The binder covers a patch near the C-terminal end of uroporphyrinogen-III C-methyltransferase from Vibrionaceae. Helices, strands and connecting loops make up this surface, which mixes nonpolar side chains with charged ones.

Target sequence: MKASNPSYGQVYLVGAGTGDASLLTIKAFRLLNRVDVVLYDHLVSEEVLDVIPRKTLKICVGKHYGKCSQTQAEINEMMKGYAITGLTVCRLKAGDPFVFGRGGEEAAYLTQQGINYEVVPGVTAALGCCAYAGIPVTHRQVSRGVTLVTGRNCNDASEPNWSALAAIDHTLIFYMGLHKAEAIADNLIAHGLAPDTPCAIVSNGTRENQSKIVTTLAGLYETCKTQKPPLPAIIVVGDVVSLSQSLEWFESTAEPCLERTIH

The starting design is a nanobody (VHH): EVQLVESGGGVVQPGGSLRLSCAASGFTFSESGMSWVRQAPGKGPEWVSYINGKGSVIRYADSVKGRFTISRDNSKNTLYLQMNSLRPEDTALYYCAKPIHFTADRRFDLSSQGTLVTVSS

Co-folded model of the target and the binder:
């Protein structure tokens, strides 16, 4: 049962996708043109921010926060503060609000405060980054499923079930995993994945500065130490990574100065 | 330039033992996992064993588990394979491999000469 004050504005928890503004849902795009205030993560791309009208109040919430728990409480208070004055609020989150974005916590908070909300999905990093990197996350006779895993340190989190992850025969995609590259590789190999299992690191996926590094599980840590891939990045583990070079379609979209004359 | 030089192969009777060595240079050995790979005459390469950079994660193919022991000495940039209870089917050319050498078909890049192990009565 949603208990709400009819004088309160509505909150929208909106996925911004991974950077390319053409990946916004039509619903997200329309909302961004109608809301009174946008509270956006610092990882939301300039291209996405540029679709918001210049008159709309836009507040970067990621630049004003210190440590994790206090930062989320301030975001929650800002959503409430604007909503209780009757303003329509867009909480604009990178990727998808419910995939490693704390959107469930924000929705629970809004429910507790009697504030109506709606969730608008977005293209999560696993889908957007892999598509633009030429990595089908599932592929006939290679992988029948995909498992999304966070590498984020959490004081109350036990370790992932490495035995289950190694055995499930899925493409594994690690969010926020670069700092855990050694542990990811060591545990997956220890629990049964072949050391030569292909891996990719996709940085800045769907953006003009996208980069992809292909390696193996056994080489993942050395690759991270020596090549220092930029953030934000995901780690993709599985045989589907072997397809990426032959399935590349996204070239640097930086406009070359020279137009090609081939017709 | 990565260089891997295998040694220690030879002819041995079934049930015998050999210890293979692999001298590595041209990369940070202690940060790299390493594998032993073997290729029997007329067959494709077969993965044998793996050890991570720290030596804390070790894997074996089922065909050698309990008989072979992989180890490394990071101070000498050297990888080892202790082979006990050798069988005729262990006859092969043995290579060490740096796992970063990825190919689309997961073939090992075996650019070294390897060391030959022959198990025969």
């Amino acid at each position: 049962m949603k208990a709400s004050n009819p004088s309160y504005g509505q909150v929208y928890l909106v996925g911004a996708g991974t950077g390319d503004a053409s990946l916004l849902t039509i619903k997200a795009f329309r909302l961004l043109n109608r809301v009174d205030v946008v509270l956006y993560d610092h990882l939301v791309s300039e291209e996405v921010l540029d679709v918001i009208p210049r008159k709309t109040l836009k507040i970067c919430v990621g630049k004003h926060y210190g440590k994790c728990s206090q930062t989320q409480a301030e975001i929650n208070e800002m959503m409430k503060g604007y909503a209780i004055t009757g303003l329509t609020v867009c909480r604009l989150k990178a990727g998808d609000p419910f995939v490693f974005g704390r959107g469930g916590e924000e929705a629970a908070y809004l429910t507790q405060q009697g504030i109506n909300y709606e969730v608008v999905p977005g293209v999560t990093a696993a889908l957007g980054c892999c598509a633009y990197a030429g990595i089908p996350v599932t592929h006939r006779q290679v992988s029948r499923g995909v498992t999304l895993v966070t590498g984020r340190n959490c004081n109350d989190a036990s370790e992932p079930n490495w035995s289950a992850l190694a055995a499930i025969d899925h493409t594994l995609i690690f969010y926020m995993g670069l700092h855990k590259a050694e542990a990811i590789a060591d545990n997956l190999i220890a629990h049964g994945l072949a050391p030569d299992t292909p891996c990719a690191i996709v940085s800045n996926g769907t953006r003009e500065n996208q980069s992809k590094i292909v390696t193996t599980l056994a080489g993942l840590y050395e690759t991270c130490k020596t090549q220092k891939p930029p953030l934000p990045a995901i780690i993709v583990v599985g045989d589907v990574v072997s397809l990426s070079q032959s399935l590349e379609w996204f070239e640097s979209t930086a406009e070359p100065c020279l137009e090609r004359t081939i017709h | 330039e990565v260089q891997l030089v295998e040694s220690g192969g030879g002819v041995v009777q079934p049930g015998g033992s050999l210890r293979l060595s692999c001298a590595a240079s041209g990369f940070t050995f202690s940060e790299s996992g390493m594998s032993w790979v073997r290729q029997a005459p007329g067959k494709g390469p077969e993965w044998v064993s793996y050890i991570n950079g720290k030596g804390s994660v070790i894997r074996y193919a089922d065909s050698v588990k309990g008989r072979f022991t992989i180890s490394r000495d990071n101070s000498k940039n050297t990888l080892y394979l202790q082979m006990n209870s050798l069988r005729p089917e262990d006859t092969a050319l043995y290579y060490c491999a740096k796992p970063i050498h990825f190919t689309a078909d997961r073939r090992f890049d075996l650019s070294s000469q390897g060391t030959l192990v022959t198990v025969s009565s």

Every structure here is predicted, and every change in binding is a model's assessment of such a structure, with nothing measured. Residues are numbered sequentially along each chain, without an antibody numbering scheme. Each trial edits the working design, meaning the best binder up to that point.

## Trial 1: V57E

The binder's V57, which rests against the target's D186, I189 and A190, becomes glutamate. Computed binding goes down sharply, and the variant cannot be placed on the target with confidence. A likely reason is that the edit brings a longer, negatively charged side chain up to an aspartate and two nonpolar residues. The starting sequence remains the working design.

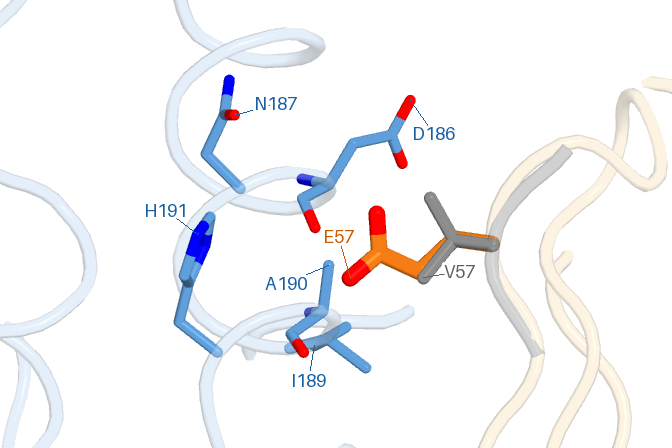
V57E laid onto the working design's pose, with the old side chain gray, the new one orange, and target residues including D186, I189 and A190 blue. These views use one predicted model apiece and draw its polar contacts as dashes; some don't hold up in repeat predictions, and the text doesn't count them.

## Trial 2: Y50N+N52L

Binder Y50 lies against the target's I189, P195 and A218, while binder N52 hydrogen-bonds to target D186. With asparagine at 50 and leucine at 52, computed binding falls a long way. No reliable pose emerges. The pair removes both an aromatic ring from a nonpolar patch and a hydrogen-bond partner for the aspartate, and either loss could be responsible.

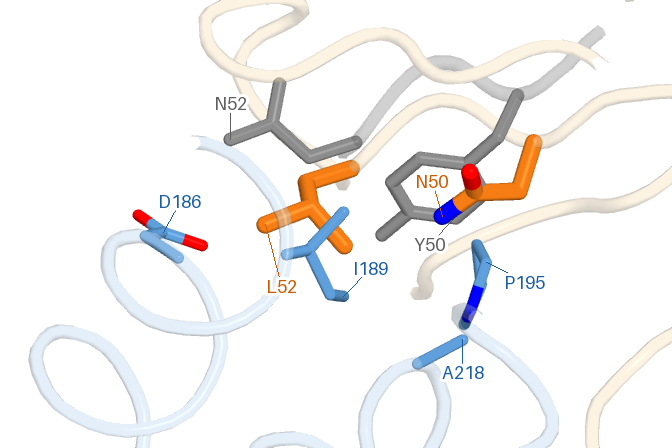
Y50N+N52L beside the target's D186, I189, P195 and A218.

## Trial 3: S32R

Arginine replaces binder S32, which only grazes the target's E222. The result is a large drop in computed binding, with no dependable structure to inspect. Although arginine complements glutamate in charge, this position may lack the room for so long a side chain.

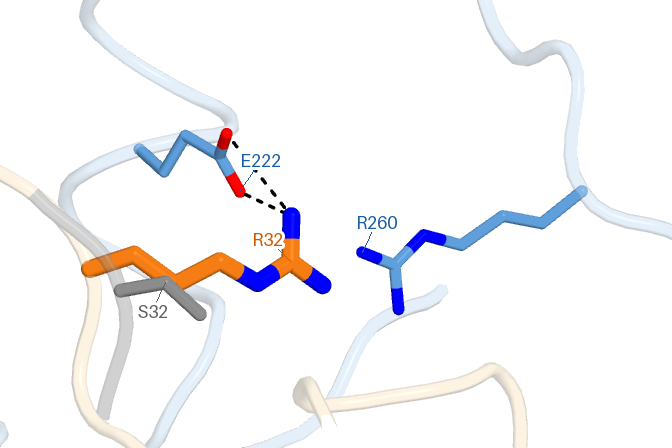
S32R with the target's E222 and R260.

## Trial 4: E31N+Y50V

These edits change binder E31, which forms a salt bridge with target K225, and Y50, the ring on the target's I189, P195 and A218. Computed binding goes far down, and the binder's placement becomes uncertain. Valine is nonpolar but probably too short to cover what tyrosine covers. Losing the charge at 31 may also contribute.

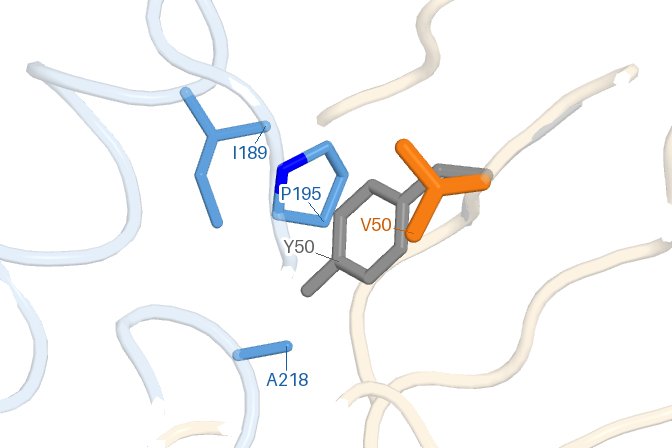
Y50V laid onto the working design's pose, near the target's I189, P195 and A218.

## Trial 5: E31Q+R106Y

Two charged binder residues become neutral: E31, paired with target K225, and R106, paired with target D196 and D239. Computed binding is essentially unchanged, so the working design stays as it is.

Q31 lies against the target's Y221 and K225, while Y106 finds no lasting partner. The binder shifts, bringing its W47 onto target P195 and taking its P99 away from target T216 and A218. The salt bridges seem dispensable, perhaps because water competes for exposed charges. This also points to Y50V as the likelier culprit in trial 4.

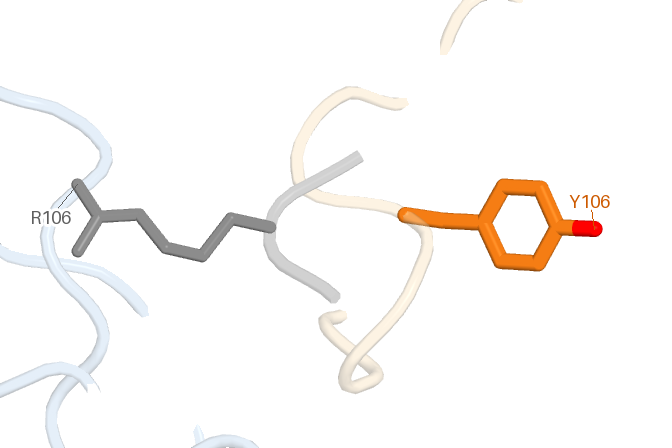
R106Y with the old binder laid onto the new pose, and no target residue near enough to draw.

## Trial 6: Y50R+R59Y

Binder Y50, on the nonpolar patch around target P195, trades residue types with R59, which hydrogen-bonds to the target backbone at I189 and L193 and touches G192. The swap sends computed binding steeply down and leaves no trustworthy pose. It plausibly puts charge on a nonpolar surface while depriving backbone carbonyls of arginine's donors, though the two effects cannot be separated.

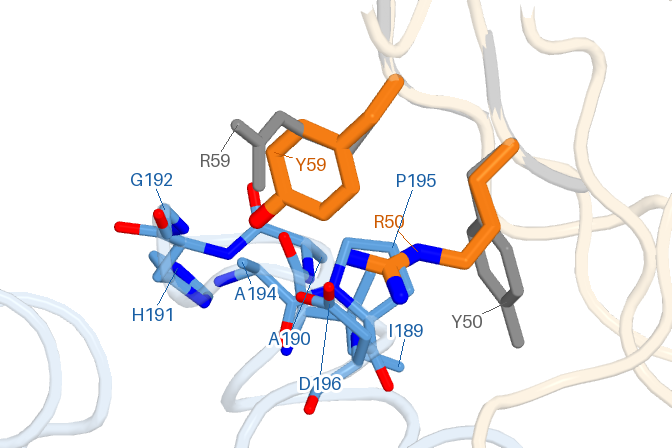
Y50R+R59Y laid onto the working design's pose, with target residues including I189, G192 and P195.

## Trial 7: V57L

Leucine adds one carbon to binder V57, which sits against the target's D186, I189 and A190. Computed binding goes down, though less than with glutamate, and the bound position is again unclear. Since both longer replacements lose ground, the site appears to suit valine's compact, branched shape, with negative charge an added penalty.

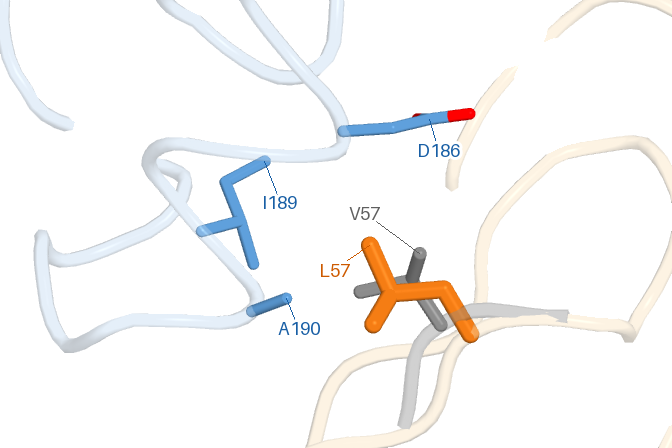
V57L next to the target's D186, I189 and A190.

## Trial 8: G53R

Binder G53, which has no consistent contact with the target, becomes arginine. Computed binding goes up by a wide margin, and this variant becomes the working design.

R53 forms a salt bridge with target E182 and lies against target Y221. Elsewhere, binder E31 and S32 gain hydrogen bonds to target Y221 and E222 respectively, and binder W47 meets target P195. Arginine probably suits the site because it can reach an acid while resting on an aromatic ring, which may also steady the neighbouring contacts.

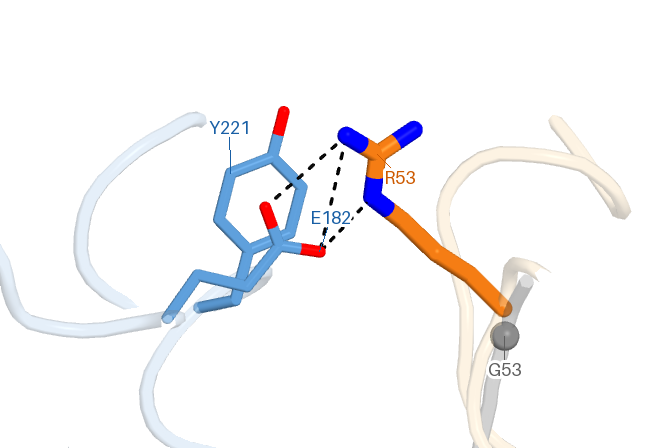
G53R with the target's E182 and Y221.

## Trial 9: A104I

Isoleucine takes the place of binder A104, which brushes the target's P198 and S242. Computed binding holds about level, and the edit is not kept. I104 settles against target S242, while binder R106 loses its close packing with target D196. The extra bulk seems to exchange one modest contact for another.

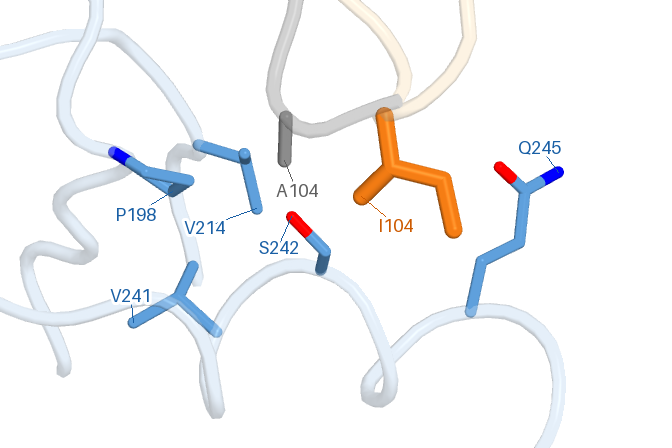
A104I among target residues including P198, V214 and S242.

## Trial 10: R59N

In the working design, R59 hydrogen-bonds to the target backbone at I189, G192 and L193 and leans on I189 and G192. Shortening it to asparagine brings computed binding down heavily.

N59 keeps only the contacts with I189, the pose shifts, and binder R106 no longer rests on target D196. This single edit suggests that arginine's reach and multiple donors matter here, where a target helix ends and leaves carbonyls available.

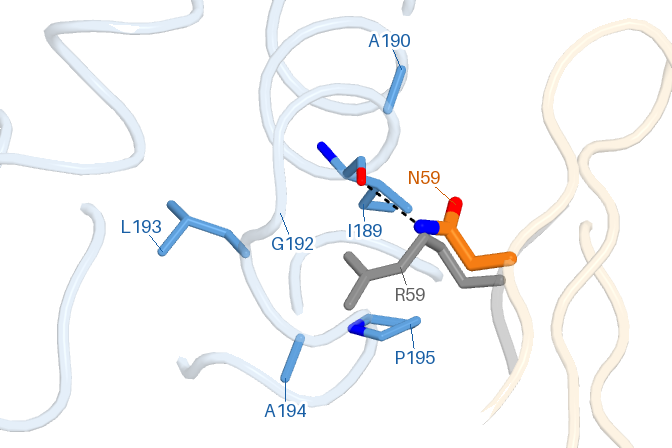
R59N alongside target residues including I189, G192 and L193.

## Trial 11: F108Y

This edit adds a hydroxyl to binder F108, a residue without a regular partner on the target. Computed binding rises, and the edit joins the working design. Y108 hydrogen-bonds to target D196. The gain likely comes from adding a donor while keeping the ring the binder already accommodates.

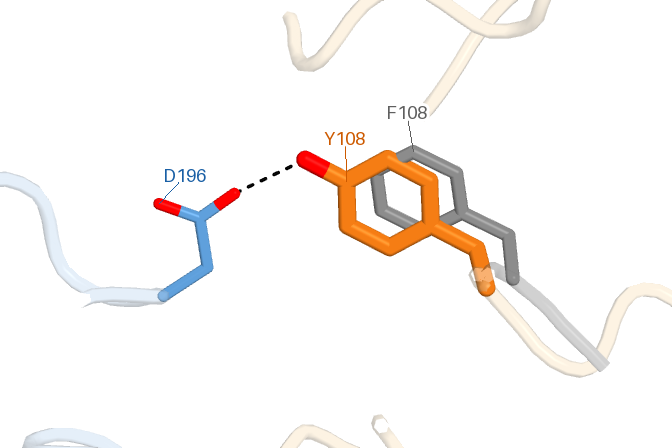
F108Y and the target's D196.

## Trial 12: G33S+F102Y

Binder G33 makes no persistent target contact, and F102 at this stage only skims the target's D196 and T216. With serine and tyrosine in their places, computed binding goes up, and both edits carry forward.

S33 hydrogen-bonds to the backbone of target A218, and Y102 makes a backbone-to-backbone hydrogen bond with target V214. Binder P99 gains contact with target G219, while binder R59 loses its packing against target I189 and binder R106 lets go of target D196. Either new bond could explain the gain, and the one at 102 does not use the tyrosine hydroxyl.

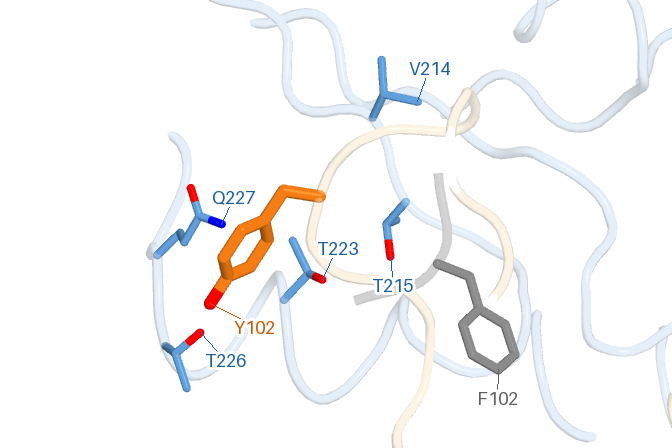
F102Y with the old binder laid onto the new pose, near target residues including V214, T215 and T223.

## Trial 13: Y102G+D105L

Binder Y102, bonded through its backbone to target V214, becomes glycine, and D105, which has no stable target contact, becomes leucine. Computed binding climbs, making this the working design.

G102 keeps the backbone bond, and L105 nestles against the target's P198, V214 and S242. In the same binder loop, the backbone of I100 bonds to target T215, and H101 touches target T223 and hydrogen-bonds to Q227. Leucine probably suits this largely nonpolar spot better than aspartate, and glycine may let the loop lie closer to the strand, but neither edit is tested alone.

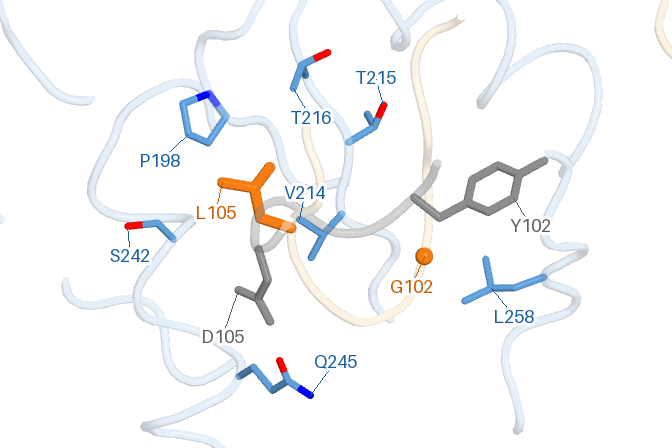
Y102G+D105L with target residues including P198, V214 and S242.

## Trial 14: T103M

Methionine replaces binder T103, which has glancing contacts with the target's K212, V214 and L258. Computed binding declines, so threonine stays.

M103 only grazes V214, and the binder loses its I100 bond to target T215, its H101 contact with target I213 and its L105 contact with target P198. Threonine may therefore help to shape the loop for its neighbours.

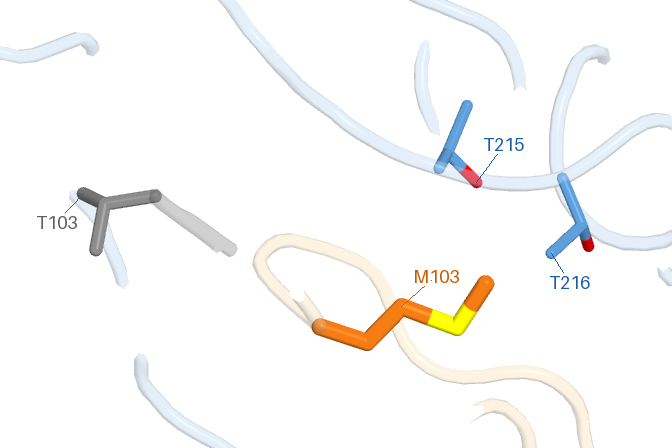
T103M with the old binder laid onto the new pose, beside the target's T215 and T216.

## Trial 15: N52D+G102E

Acidic residues replace binder N52, which hydrogen-bonds to target D186, and G102, whose backbone pairs with target V214. Computed binding drops steeply, and neither edit is kept. The model settles on no clear pose. D52 would probably repel D186, and E102 could crowd the loop or repel target E222, but the share of each is unknown.

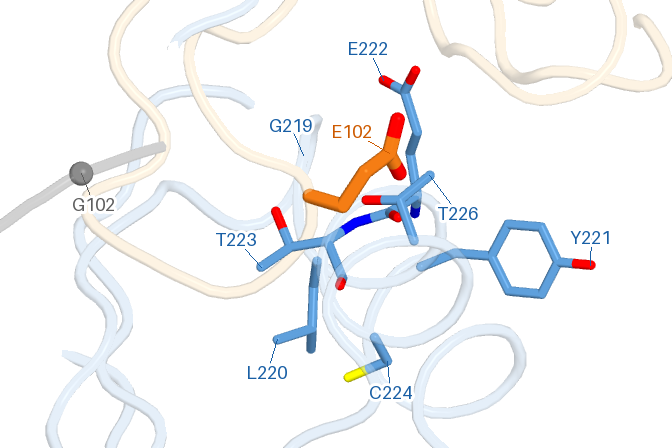
G102E laid onto the working design's pose, with target residues including E222, T223 and T226.

## The overall best and what the target wants

The best design comes from trial 13: EVQLVESGGGVVQPGGSLRLSCAASGFTFSESSMSWVRQAPGKGPEWVSYINRKGSVIRYADSVKGRFTISRDNSKNTLYLQMNSLRPEDTALYYCAKPIHGTALRRYDLSSQGTLVTVSS

It differs from the start by G33S+G53R+F102G+D105L+F108Y. Its computed binding is far higher, and its interface is predicted with confidence.

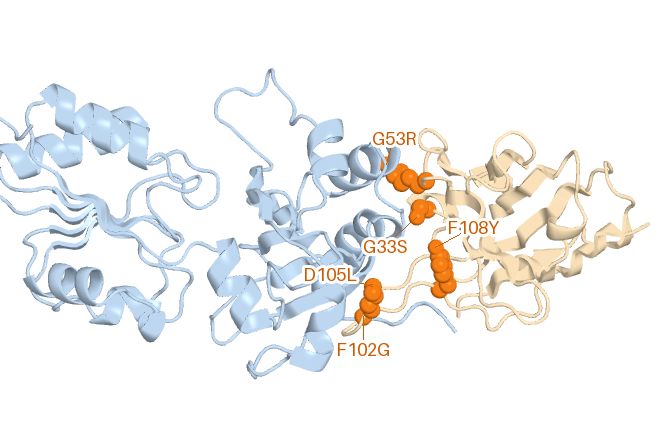
The final complex, with the target pale blue, the binder pale orange and the side chains that differ from the start as orange spheres.

Around the target's I189, the predictions favor a compact valine at binder position 57 and an arginine at 59 that reaches backbone carbonyls. Arginine at 53, meeting the target's E182 and Y221, gives the largest predicted gain. An aromatic ring at 50 and a neutral hydrogen-bond donor at 52 also appear preferred, though that evidence comes only from paired edits. Small polar residues suit 32 and 33.

Along the target's V214 strand, the predictions favor a loop that bonds through its backbone, with threonine at 103 and the combination of glycine at 102 and leucine at 105. Tyrosine is preferred at 108, although its bond to target D196 is absent from the final model, where binder R107 pairs with that acid.

The changes to avoid, by these predictions, are acids facing the target's D186, longer side chains at 32, 57 or 103, and a shorter one at 59.